# Editing a minibinder against a DinB family protein

Our starting design was a 66-residue minibinder with three helices, the first two of which lay against a DinB family protein from Rubinisphaera brasiliensis.

Target sequence: MSLASQFLPEFDEEMASTRRVLERLPDDKVNWKAHPRSNSIGWVAGHMSEIPGWTIDIINRYEMDAADEDQPRPDQTRQFYLELFDKNVHNAREALLNTDDAHLEQQWTFYWQKQEVFRMPRIDVLRKWVLRHIIHHRGHMCVYYRLNDIPVPGMYGPSADDAGV

Starting design: MNEMARVIAQRFVEKAQGEPFDDEAIEALESFIDYLEERAIDPDNDDDVEMFERLKSILAEAKAAR

Every structure and binding effect I describe was predicted by computation, not measured.

The binder's N-terminus sat by the target's helices, where binder Glu3 hydrogen-bonded to target His133 and His137. Along the first helix, Met4, Val7 and Ile8 covered a hydrophobic patch that included the target's Phe110, Val117 and Trp129. The binder's Ile8, Phe12, Phe32 and Tyr35 gathered around target Trp112, and farther along, its Asp46 and Asp47 formed salt bridges with target Arg37.

## E3P and P43T

Here's my read on E3P with P43T: probably a gain in predicted affinity. Binder Pro3 gave up glutamate's hydrogen bonds and nestled against the target's Trp129, His133 and His136. Binder Thr43 reached target Arg37, whereas the old proline had no steady partner. Meanwhile, binder Asn45 let go of that arginine, and binder Arg39 lost its salt bridge to target Asp70.

Proline suits both the start of a helix and aromatic neighbours, which may have helped, though either edit could have contributed. Both were carried forward.

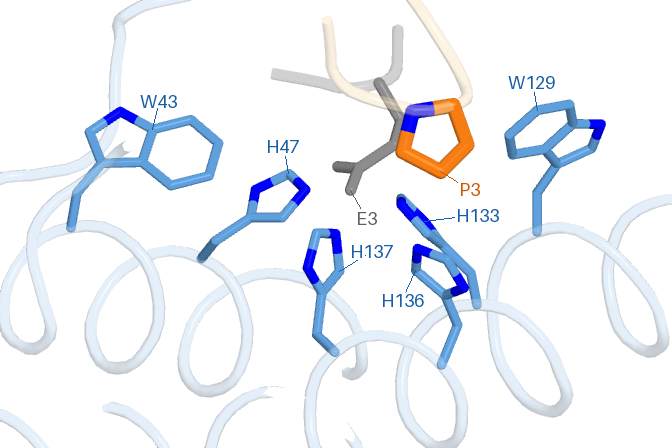
E3P near target Trp129, His133, His136 and His137, with the old side chain in gray, the new one in orange and target residues in blue. The close-ups each come from a single predicted structure, whose polar contacts are dashed; some don't hold up in repeat predictions, and the text doesn't count them.

## Y35F

Y35F was predicted to leave the binder about as potent at binding as the best design so far. Removing the hydroxyl from this second-helix residue cost a hydrogen bond to target Gln71, but the ring still rested against that glutamine and target Trp112. The hydroxyl apparently added little. Tyr35 stayed.

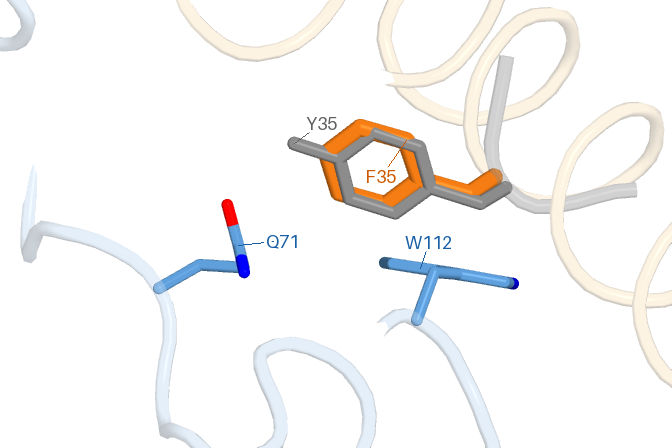
Y35F beside target Gln71 and Trp112.

## E27D and R39V

With E27D and R39V in place, binding was expected to stay level. Either acid at binder position 27 only grazed target Gln113. At the end of the second helix, valine lost arginine's contact with target Trp43 and its hydrogen bond to Gln71, while binder Met4 picked up target Trp54. The arginine's contacts seemed dispensable or compensated. Neither edit was kept.

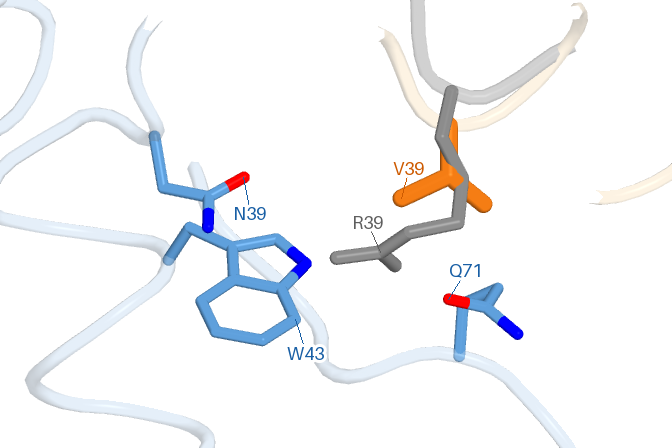
R39V with target Asn39, Trp43 and Gln71.

## F12Y and A28M

Following F12Y and A28M, predicted binding was sharply reduced. Binder Phe12 had leaned on target Trp112 and Gln115. Binder Ala28 had fitted against target Gln113 and Gln115, its backbone hydrogen-bonded to Trp112. The mutant could not be placed reliably, so there were no new contacts to read. I suspect crowding from one or both larger side chains. The pair was dropped.

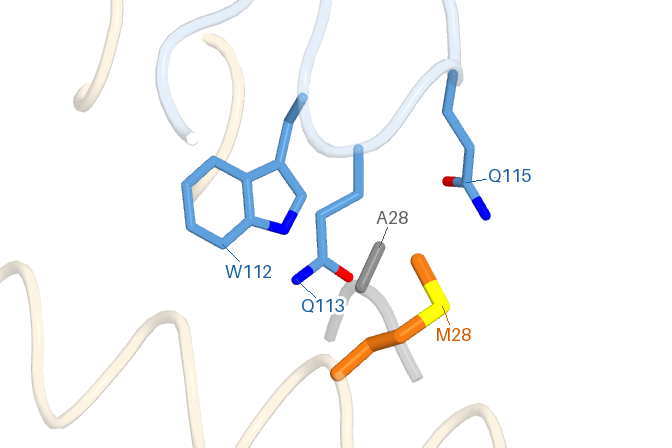
A28M with target Trp112, Gln113 and Gln115.

## P3L and A28S

Following P3L and A28S, the modelled complex was much less stable. Binder Leu3 still met target Trp129 but lost proline's contacts with His133 and His136. Binder Ser28 kept the backbone hydrogen bond and added one to the backbone of target Trp112, but no longer lay against Gln113. Binder Ser31 also bonded to that tryptophan. The extra hydrogen bonds apparently could not offset a poorer fit at one or both sites, and both edits were discarded.

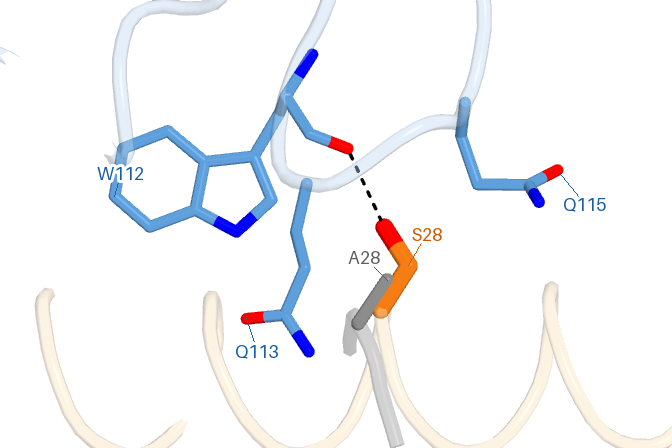
A28S beside target Trp112, Gln113 and Gln115.

## R11P and E27N

My read on R11P with E27N was a large loss in predicted affinity. Binder Pro11 still touched target Val117 but lacked arginine's hydrogen bond to the Glu116 backbone. Binder position 27 went on merely brushing target Gln113. Proline has no backbone amide hydrogen to donate, so well inside the first helix it plausibly disturbed the structure. Neither edit survived.

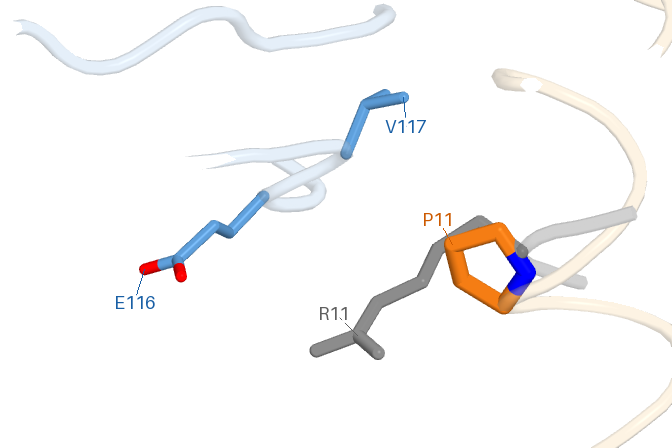
R11P next to target Glu116 and Val117.

## E24H and S31D

E24H with S31D was predicted to make the binder less potent at binding. In the second helix, Glu24 had rested against target Lys114, whereas histidine only skimmed Gln115. Binder Asp31 kept serine's hydrogen bond to target Gln113 and added closer contact, and binder Met4 gained target Trp54. Removing an acid near a lysine might have hurted the fit, but the contacts did not settle the cause. Both edits were set aside.

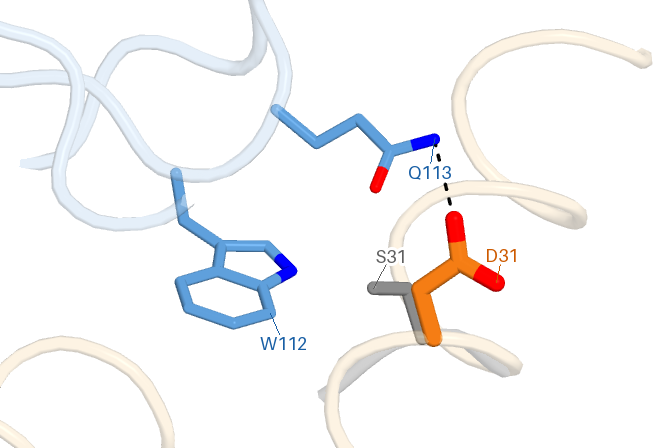
S31D with target Trp112 and Gln113.

## P3E and I41L

Once P3E and I41L were made, binding was expected to decrease. The restored binder Glu3 only hovered by the target's histidines, without proline's snug fit against Trp129, His133 and His136. In the binder's loop, Leu41 lost isoleucine's faint touch on target Arg37, and binder Glu24 came away from target Lys114. This suggested that Pro3 mattered, without isolating it. Neither edit was adopted.

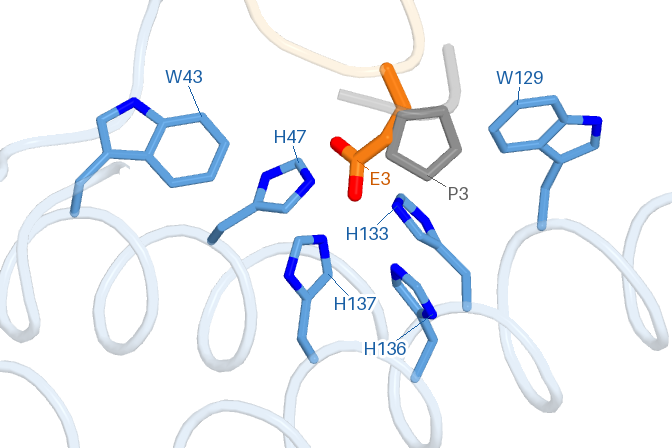
P3E among target Trp129, His133, His136 and His137.

## A28Y

Following A28Y, computed binding was greatly reduced. Alanine had sat close against the target's Trp112, Gln113 and Gln115, and with tyrosine no trustworthy bound arrangement emerged. Because this edit came alone, position 28 was responsible. The likely reason was space: where a helix approaches closely enough for its backbone to bond to the target, a large ring has little room. Ala28 stayed.

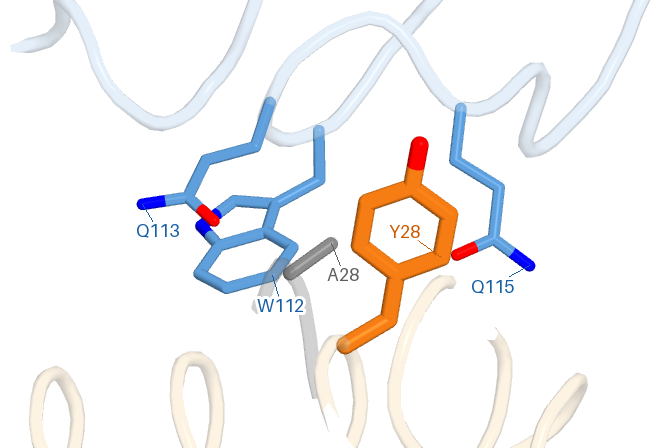
A28Y with target Trp112, Gln113 and Gln115.

## I8V and F32S

After I8V and F32S, the complex was predicted to be far less stable. Binder Ile8 had touched target Phe110, Trp112 and Val117, while binder Phe32 met the same tryptophan from the second helix. How the mutant sat was uncertain. Both edits removed hydrophobic surface, probably weakening the cradle around target Trp112, though I could not apportion the loss. Both were rejected.

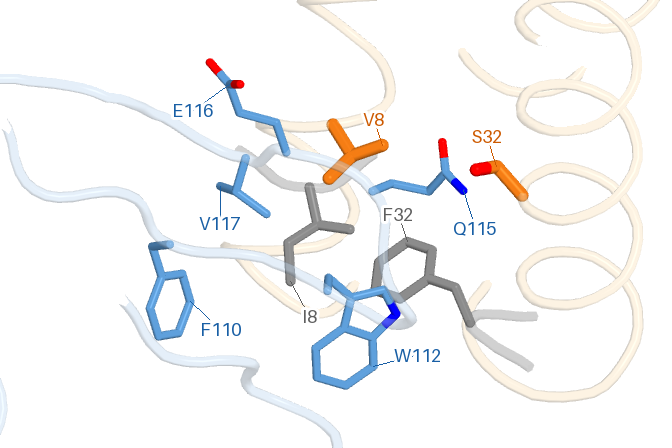
I8V and F32S near target Phe110, Trp112 and Val117.

## A28M and F32Y

I read A28M with F32Y as a steep loss in predicted affinity. Binder Ala28 and Phe32 had both engaged target Trp112, and the mutant found no convincing position on the target. Excess bulk at position 28 would fit the earlier mutants, although the new hydroxyl at position 32 may also have interfered. Neither edit went forward.

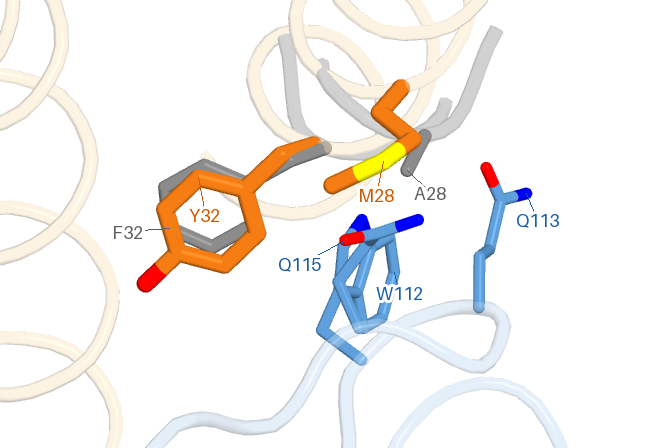
A28M and F32Y beside target Trp112, Gln113 and Gln115.

## N2D and V7E

N2D with V7E was predicted to render the binder more potent at binding than the best design so far. Binder Asn2 had only grazed target Trp43, but Asp2 hydrogen-bonded to the target's His47, His133 and His137. Binder Glu7 preserved valine's contact with target Trp129, reached Val117 and formed a salt bridge with Lys128.

An acid thus faced the histidines again, now with Pro3 in place. Glutamate's carbon stem could cover hydrophobic surface while its tip met the lysine. Either edit might explain the gain, and both were carried forward.

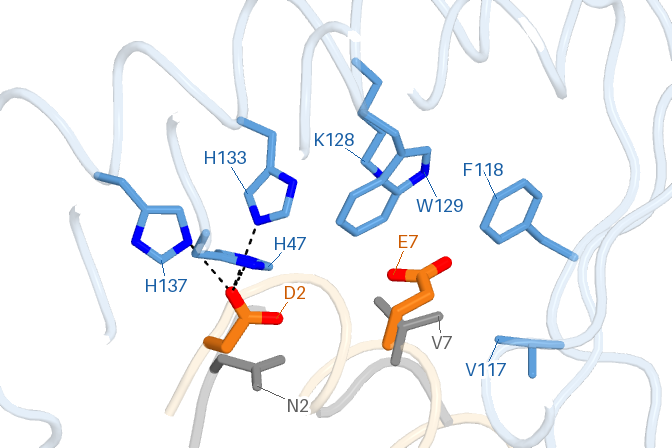
N2D and V7E with target His47, Lys128, Trp129, His133 and His137.

## S31G

For the S31G mutant, binding was expected to stay level with the best design so far. Serine's hydrogen bond to target Gln113 disappeared, leaving glycine in only glancing contact with that residue and Trp112. I inferred that this bond carried little weight. Ser31 remained.

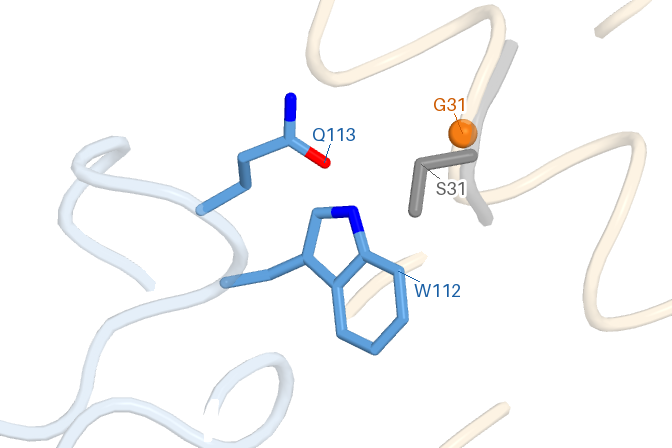
S31G next to target Trp112 and Gln113.

## A25E and R39L

Following A25E and R39L, predicted binding was essentially unaltered. Binder position 25 scarcely reached target Gln115 either way. Binder Leu39 settled against target Trp43, which arginine only brushed in this comparison. Binder Met4 gained target Trp54, while binder Glu24 lost a salt bridge to target Lys114. These shifts may have been minor or have cancelled out, and neither edit was kept.

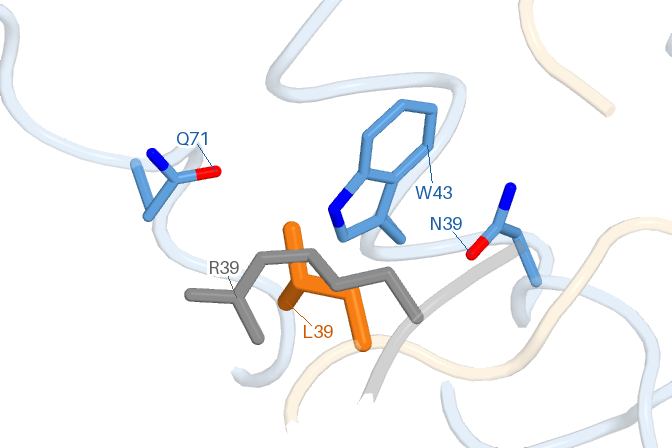
R39L near target Asn39, Trp43 and Gln71.

## R11H and A40E

Following R11H and A40E, the modelled complex was about equally stable. Like arginine, binder His11 touched target Val117 and hydrogen-bonded to the Glu116 backbone, and it also met Gln115. Binder Glu40, like the alanine before it, only skirted a target loop. Histidine seemed an adequate substitute, but the best design so far stood.

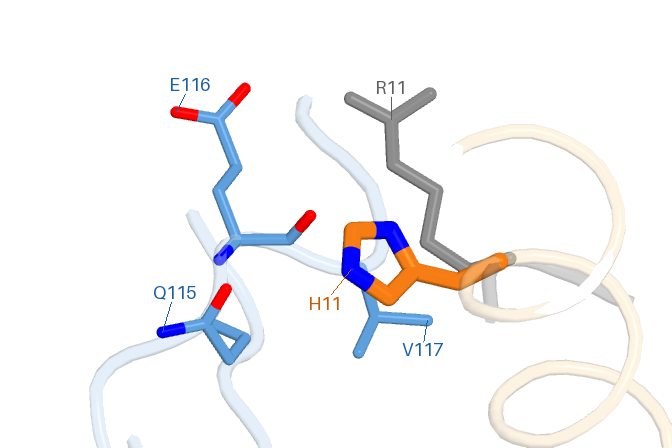
R11H with target Gln115, Glu116 and Val117.

## R11F

Here's my read on R11F: probably a gain in computed affinity. Phenylalanine surrendered arginine's hydrogen bond to the target backbone and lay along the strand formed by target Gln115, Glu116 and Val117. Binder Glu7 also gained contact with target Phe118. A broad nonpolar ring apparently served this surface better than the hydrogen bond that arginine or histidine offered. The edit was carried forward.

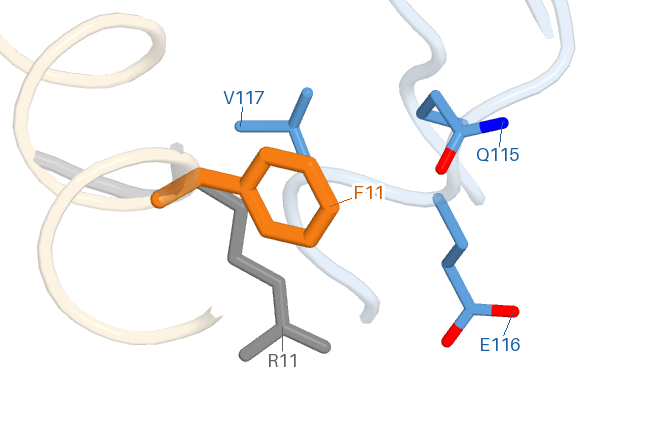
R11F with target Gln115, Glu116 and Val117.

## R39D and I41L

R39D with I41L was predicted to leave binding potency much the same. Binder Asp39 lost arginine's contact with target Trp43 and its hydrogen bond to Gln71, instead resting on that glutamine and bonding through its backbone to target Asn39. Binder Leu41 lost a backbone-to-backbone hydrogen bond with target Arg37, which binder Ala40 also released. This edge seemed able to rearrange cheaply. Neither edit was retained.

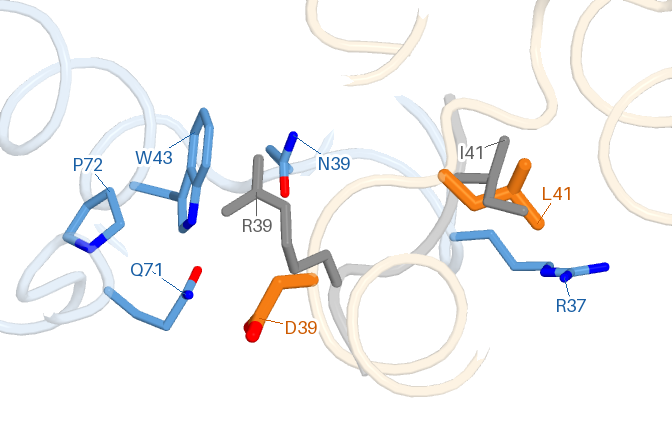
R39D and I41L near target Arg37, Asn39, Trp43 and Gln71.

## R39D and A40G

With R39D and A40G in place, binding was expected to hold steady. Here binder Asp39 made only slight contact with target Asn39 and Gln71. Binder Gly40 lost alanine's contacts with target Arg37 and Ser38, and binder Ile41 lost its backbone bond to that arginine. Again, these loop contacts appeared to contribute little, and the edits were left behind.

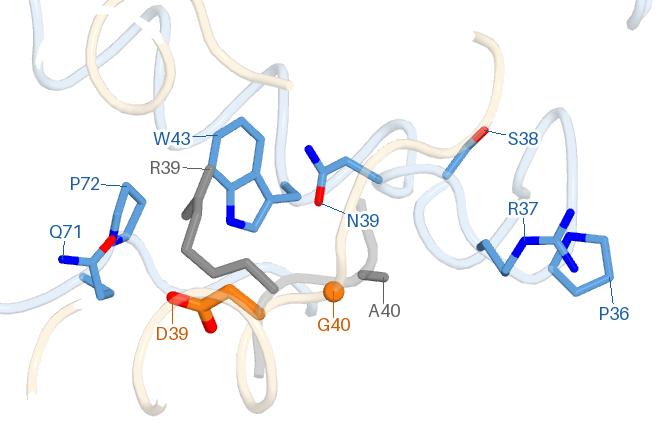
R39D and A40G with target Arg37, Ser38, Asn39 and Gln71.

## What this target wanted from a binder

The best design overall carried N2D, E3P, V7E, R11F and P43T. Its predicted binding was far better than the starting design's, and its interface was modelled with confidence.

Final design: MDPMAREIAQFFVEKAQGEPFDDEAIEALESFIDYLEERAIDTDNDDDVEMFERLKSILAEAKAAR

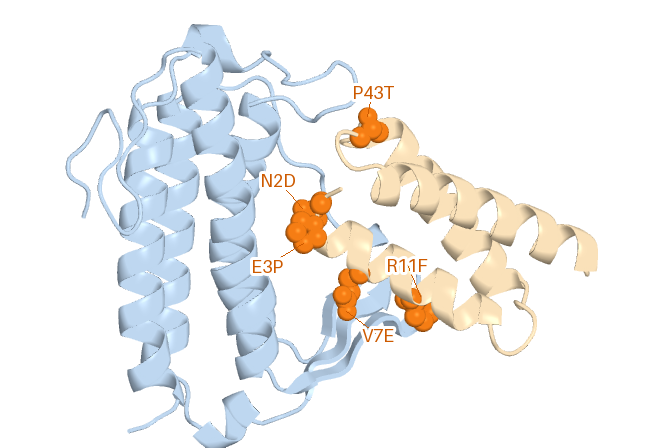
The whole final complex, with the target in pale blue, the binder in pale orange and the side chains that differ from the start as orange spheres.

At the binder's N-terminus, the predictions favored aspartate at position 2, facing the target's histidines, and proline at 3, against target Trp129, His133 and His136. They also favored glutamate at 7, within reach of target Lys128. Each of these arrived with a second edit, so the cleanest evidence for a gain was phenylalanine at 11, covering the target strand from Gln115 to Val117.

At the centre, the favored design kept hydrophobic side chains at binder positions 4, 8, 12, 32 and 35, around target Phe110, Trp112 and Trp129. Met4 was never varied, and either tyrosine or phenylalanine served at 35. Beside this cluster, position 28 did best as a small alanine.

The predictions argued most directly against bulk at position 28. Paired edits also cautioned against shrinking Ile8 and Phe32, replacing Pro3, putting proline inside the first helix, and combining His24 with Asp31. By contrast, the hydrogen bonds of binder Ser31 and Tyr35 and the contacts of positions 39 to 41 could be lost with little predicted effect.